# Nanobody swaps against a bacterial DUF5615 domain-containing protein

Target sequence: MSFLRRSWKKLRIVVDENVDYRIMKYLRNEGFNIISVLEDYRSISDQAVLSLAKEKGALILTEDKDFGGWVFSYKEKNIGIIFLRYKPNEIKEISHTLLRLLQKYGSALTKKFTVIRANKIRIRELL

Starting nanobody, numbered sequentially like the target: QVQLVESGGALVQPGGSLRLSCAASGFTSDFNDTRWYRQAPGKEREWVATISQDGSYTAYEDSVKGRFTISRDDARNTVYLQMNSLKPEDTAVYYCAKLVQLGGELDFQWSWGQGTQVTVSS

Folding the sequences together gives this model.
Amino acid sequence: MSFLRRSWKKLRIVVDENVDYRIMKYLRNEGFNIISVLEDYRSISDQAVLSLAKEKGALILTEDKDFGGWVFSYKEKNIGIIFLRYKPNEIKEISHTLLRLLQKYGSALTKKFTVIRANKIRIRELL
Amino acid sequence: QVQLVESGGALVQPGGSLRLSCAASGFTSDFNDTRWYRQAPGKEREWVATISQDGSYTAYEDSVKGRFTISRDDARNTVYLQMNSLKPEDTAVYYCAKLVQLGGELDFQWSWGQGTQVTVSS
Repeated sequence: MSFLRRSWKKLRIVVDENVDYRIMKYLRNEGFNIISVLEDYRSISDQAVLSLAKEKGALILTEDKDFGGWVFSYKEKNIGIIFLRYKPNEIKEISHTLLRLLQKYGSALTKKFTVIRANKIRIRELL
Repeated sequence: QVQLVESGGALVQPGGSLRLSCAASGFTSDFNDTRWYRQAPGKEREWVATISQDGSYTAYEDSVKGRFTISRDDARNTVYLQMNSLKPEDTAVYYCAKLVQLGGELDFQWSWGQGTQVTVSS
């Protein structure tokens, strides 16, 4: 149990306001270091979320397609993004997929663009 | 290429038990968690249970917690779903799915079996 958590224990994740609260809560209950935009900052811009993630050395978890455009526009190579695409009835499935990916790859997802869908995961370099 | 074969589906009475098997053939990957899903006629597929590659993580849909148990036998490259206290609402085609790495990249996709029918009826 605790062995799996060690590889990602220092990882910080900024969870954007648009991510379903149940997903954020699930990750926090599993011991991830979560910075919740909804709880702590509320109604900040995508640029502000990016700046927050950069300051904290954190991954960004978001559902906003346009967030990728901001990262490319600013040419940020040092910020990892996880983009979630799911239907309401897939929240538990996506949460479990996300958890397992974070446990397996953790800090290796920094500096990468990751897309998680119900049926597949794609991880790419940010360039 | 991964191939998955489910077996063990049957007609059982309410309260009965079944064990489903998902036998996998193919190559190893670094990230190949296994899931059971089910789909009743006219309904969307729903996730039932997950087991990680090393067996250290399991999770269950709320309606099956305490009744279903997912497990693995690495020697047989097989994942099981033990289903106890079966109810009519458990009637469905049950599918196993295994996460498979595509090519040399960090791309993963769920590969599916053909399914096995479970019917819970008086």

Every structure and outcome here comes from computation, not from an assay.

## The CDR3 edge

Trial 1 is D107A, and the predicted binding verdict is neutral. Binder Asp107 forms a salt bridge with target Arg124. Alanine gives that up and rests against target Arg122, which also gains a salt bridge from binder Glu105. These contacts may offset the loss, and the starting design remains the current lead.

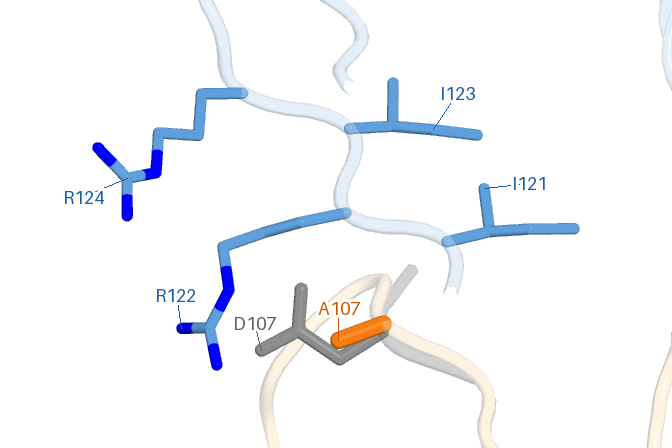
D107A beside target Arg122 and Arg124, with the old side chain gray, the new one orange and target residues blue. The close-ups each come from a single predicted structure, whose polar contacts are dashed; only those that persist from model to model count as bonds in the text.

## CDR1, CDR2 and the helical face

Trial 2 pairs D30I with S56D, and should come out far behind the current lead in predicted binding. Binder Asp30 hydrogen-bonds through its backbone to target Lys104, while binder Ser56 has no consistent partner. The variant cannot be placed reliably on the target, and neither swap can be blamed alone.

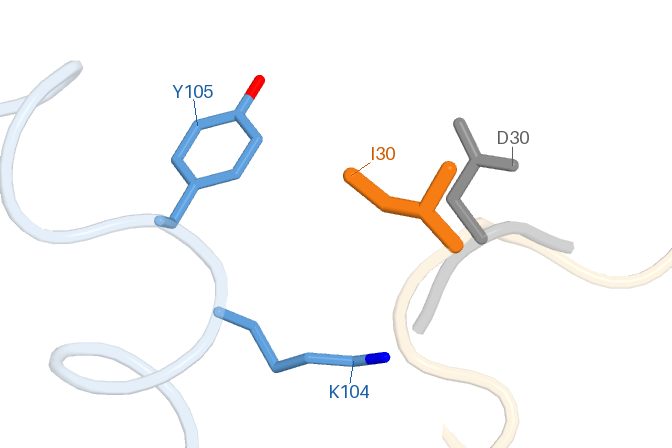
D30I near target Lys104 and Tyr105.

In trial 3, D30E with D33T is predicted to impair binding severely. Binder Asp33 lies against target Arg100 and forms a salt bridge with it. The variant's position is uncertain, but neutral threonine cannot keep that charge pair, whereas glutamate at 30 at least preserves an acid.

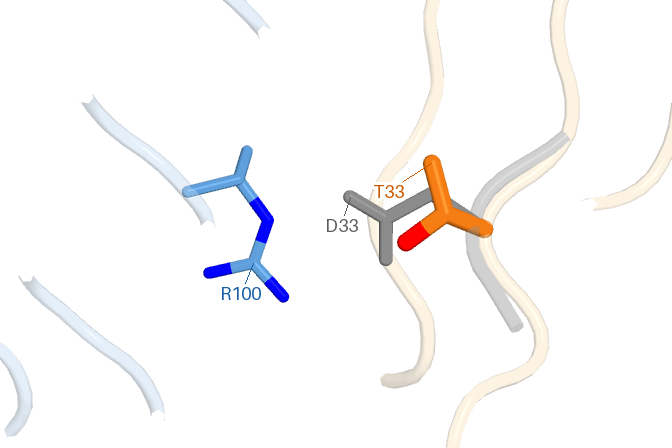
D33T, laid onto the earlier design's pose, beside target Arg100.

For D33Y alone, trial 4, the computed verdict is strongly unfavorable. No dependable complex emerges. Tyrosine removes the charge facing target Arg100 and adds bulk, so a small acid probably suits this spot better.

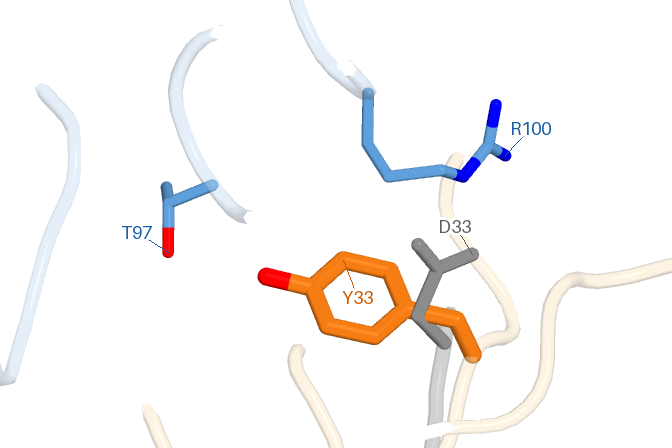
D33Y, laid onto the earlier design's pose, near target Thr97 and Arg100.

Trial 5 combines R35Y and Y57W, and is expected to trail the current lead by a wide margin. Binder Arg35, in the framework, makes a salt bridge to target Glu93 and a hydrogen bond to Thr97. Binder Tyr57 hydrogen-bonds to target Tyr26 and His96 while leaning on Leu99 and Arg100. The swaps remove a charge and a hydroxyl from those sites, but without a trustworthy pose their separate costs are unclear.

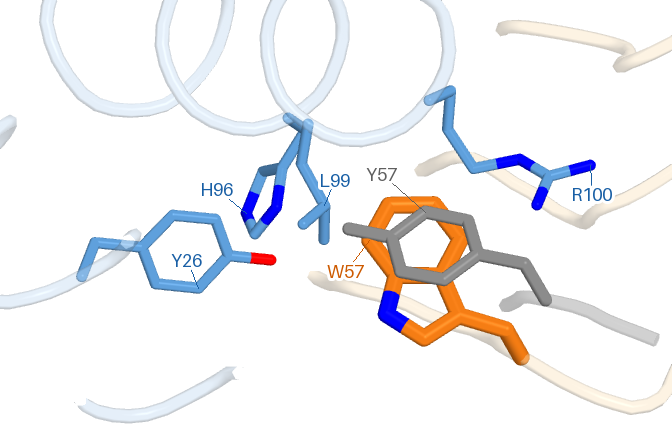
Y57W among target Tyr26, His96, Leu99 and Arg100.

## CDR3 along the target strand

F108Q, in trial 6, is predicted to weaken binding. Binder Phe108 sits against target Tyr105 and Ile121, and pairs backbone to backbone with Ile121. The glutamine variant has no well-defined placement. Its backbone could in principle make the same bond, which points to the missing hydrophobic ring as the problem.

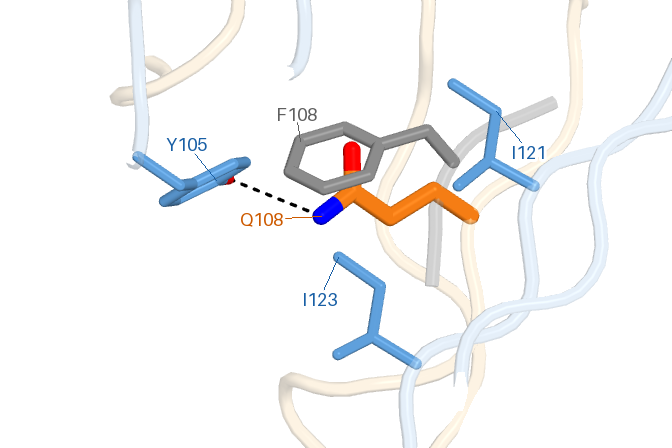
F108Q beside target Tyr105, Ile121 and Ile123.

Looking at D54M with L106F, trial 7, the modelled verdict is strongly unfavorable. Binder Leu106 nestles against target Tyr105 and Ile123, with a backbone hydrogen bond to the latter. Binder Asp54 has no lasting target contact. A ring at 106 might crowd the strand pairing, but the pose is unresolved and methionine could also contribute.

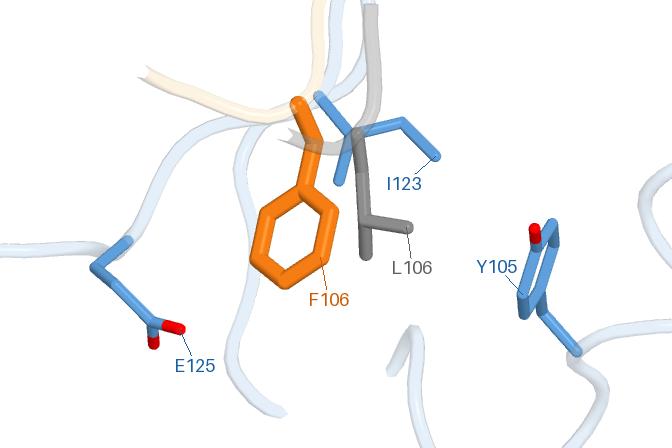
L106F near target Tyr105, Ile123 and Glu125.

Trial 8, D107E, should come out ahead in predicted binding. Where binder Asp107 reaches only target Arg124, glutamate forms salt bridges with Lys120, Arg122 and Arg124, and also lies along Lys120. One extra methylene seems to bring the same charge within reach of the whole basic patch. This variant becomes the current lead.

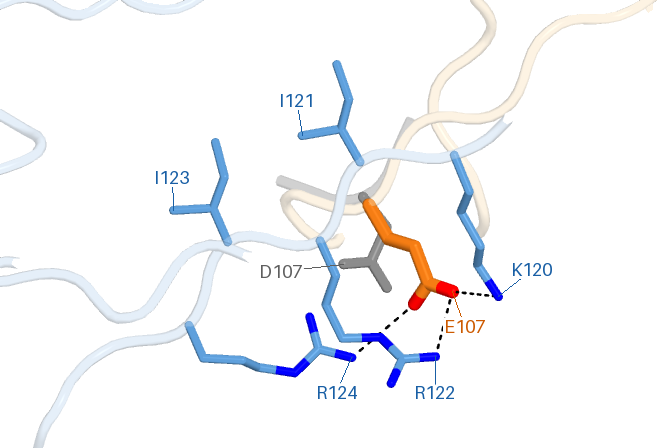
D107E facing target Lys120, Arg122 and Arg124.

## CDR1 around target Arg100 and Lys104

In trial 9, D30Y is predicted to reduce binding sharply. The binder's backbone hydrogen bond to target Lys104 gives way to ring contacts with Lys104 and Tyr105. That packing apparently cannot repay the loss of the bond and of a negative charge near lysine.

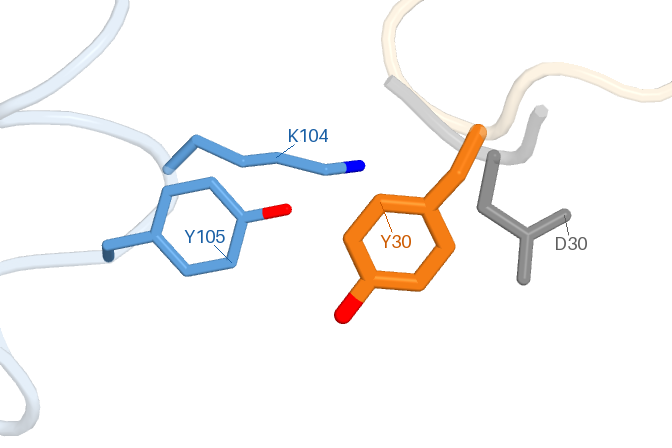
D30Y beside target Lys104 and Tyr105.

For F31Y, trial 10, the computed verdict is heavily unfavorable. Binder Phe31 fits among target Arg100, Leu101, Lys104 and Tyr105. Tyrosine adds only a hydroxyl, yet no convincing bound arrangement is found. The site may lack the room or the hydrogen-bond partner that this group needs.

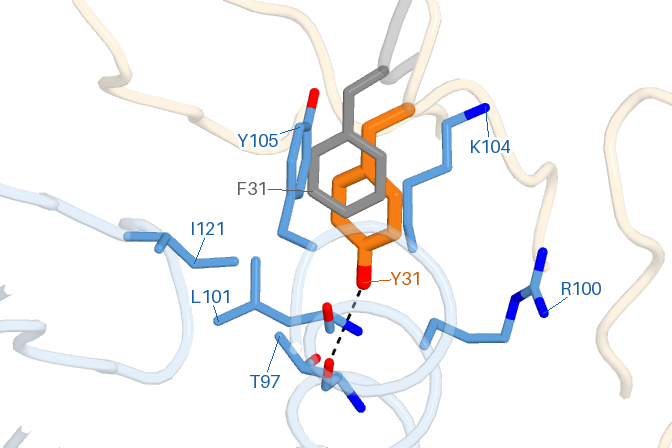
F31Y among target Arg100, Leu101, Lys104 and Tyr105.

Trial 11 joins F31L with D33E, and is expected to fall far behind the current lead. Leucine offers less surface than binder Phe31, and glutamate lengthens the acid that meets target Arg100. Both keep their chemical class, so shape may matter here, though the uncertain pose and paired swaps leave the cause open.

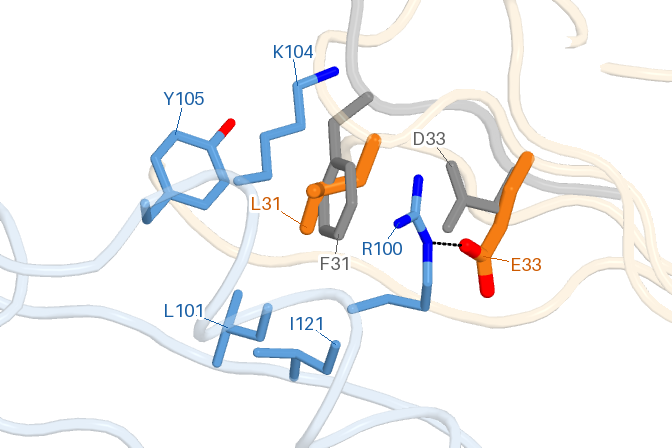
F31L and D33E near target Arg100, Leu101, Lys104 and Tyr105.

## CDR2 and its neighboring loops

Q53K with L102F, trial 12, is predicted to impair binding greatly. Binder position 53 has no stable contact before or after, and binder Leu102 only grazes target Lys120, a touch that phenylalanine loses. Elsewhere, binder Glu107 loses its packing and salt bridge with Lys120, and binder Glu105 loses a salt bridge with target Arg124. The ring may disturb CDR3, or the added positive charge may be unwelcome near this basic surface.

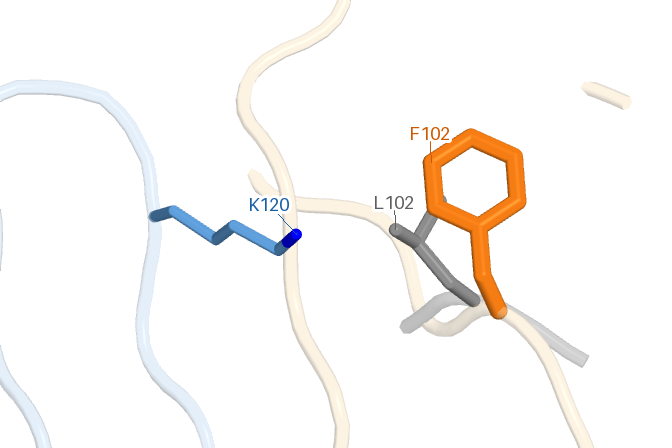
L102F near target Lys120.

Looking at Y57F with G104P, trial 13, the predicted verdict is favorable. Binder residue 57 gives up its hydrogen bond to target Tyr26, but its ring now meets target His96 as well as Leu99 and Arg100. Binder Arg35 gains a hydrogen bond to the backbone of target Glu93, and binder Trp47 gains packing on that residue. Binder position 104 has no regular target contact either way, although proline could stiffen CDR3. The credit cannot be divided, and both swaps enter the current lead.

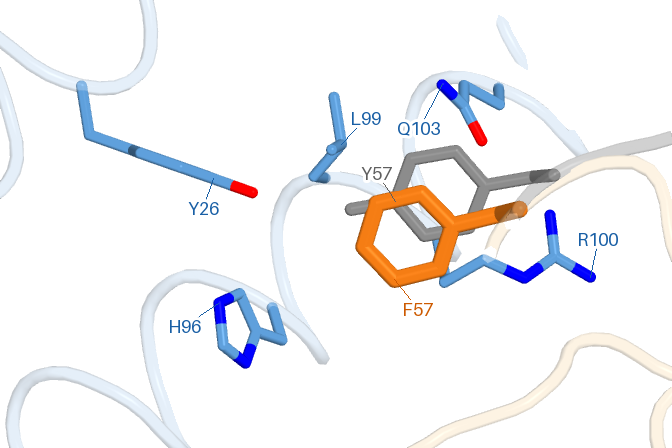
Y57F among target Tyr26, His96, Leu99 and Arg100.

Trial 14, Q53D, should bind better than the current lead, by prediction. Binder Gln53 only brushes target Arg100 and Lys104 in that design, whereas aspartate forms salt bridges with both. These appear to outweigh the lost salt bridge between binder Arg35 and target Glu93. The swap is carried forward.

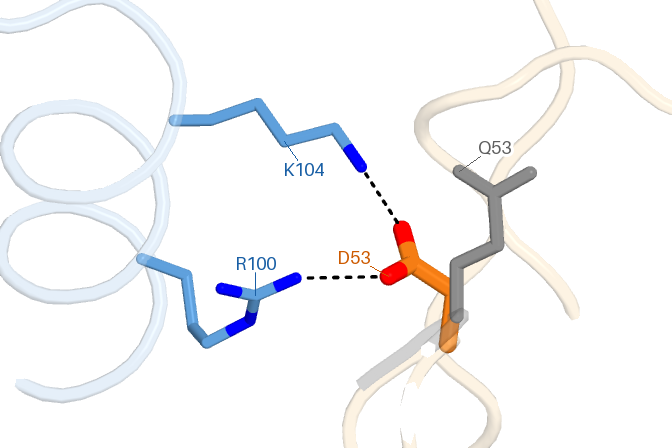
Q53D facing target Arg100 and Lys104.

In trial 15, D30E makes about no difference to predicted binding. Binder Glu30 keeps both the negative charge and the backbone hydrogen bond to target Lys104. This suggests that D33T drives the result of trial 3, although the backgrounds differ. The current lead keeps Asp30.

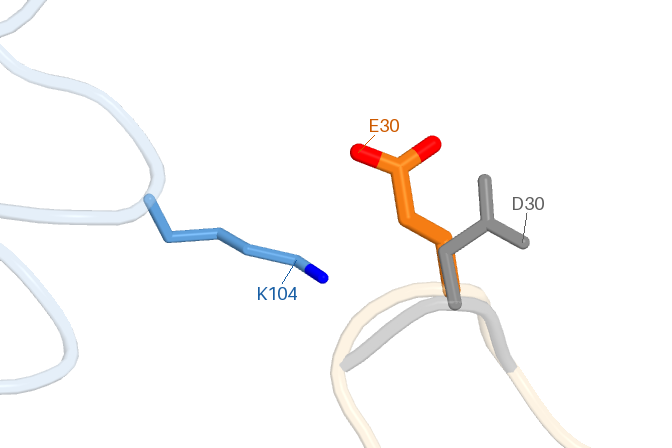
D30E beside target Lys104.

## The whole interface

The best design carries Q53D, Y57F, G104P and D107E. It ranks far above the start in predicted binding, and its interface is modelled with confidence.

Its sequence: QVQLVESGGALVQPGGSLRLSCAASGFTSDFNDTRWYRQAPGKEREWVATISDDGSFTAYEDSVKGRFTISRDDARNTVYLQMNSLKPEDTAVYYCAKLVQLGPELEFQWSWGQGTQVTVSS

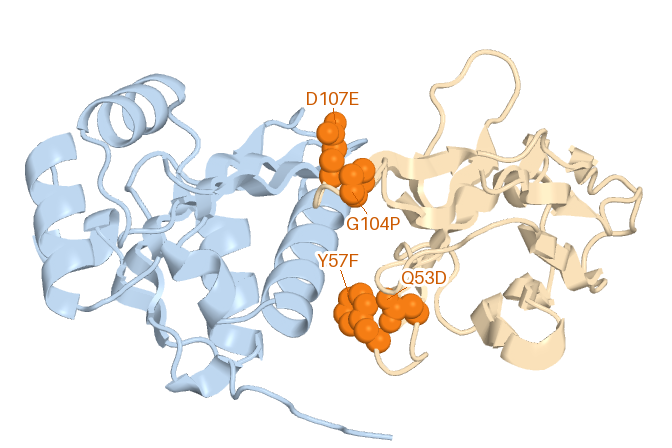
The final complex, with the target pale blue, the binder pale orange and side chains that differ from the start as orange spheres.

On the helical face, the predictions favor short acids at binder positions 33 and 53, both meeting target Arg100 and the latter also Lys104. They favor phenylalanine at 31 and, with Pro104 alongside, at 57. Position 30 accepts either acid. Framework Arg35, Tyr37 and Trp47 gather around target Glu93, though none is varied alone.

Along the target strand, they favor hydrophobic Leu106 and Phe108 in the binder, whose backbones pair with the target as that of Trp110 does. Between those two, a long acid at 107 reaches the basic side chains.

The predictions argue against tyrosine at binder positions 30, 31 or 33 and glutamine at 108. Lysine at 53 and bulkier rings at 57, 102 or 106 also deserve caution, although that evidence comes only from paired swaps.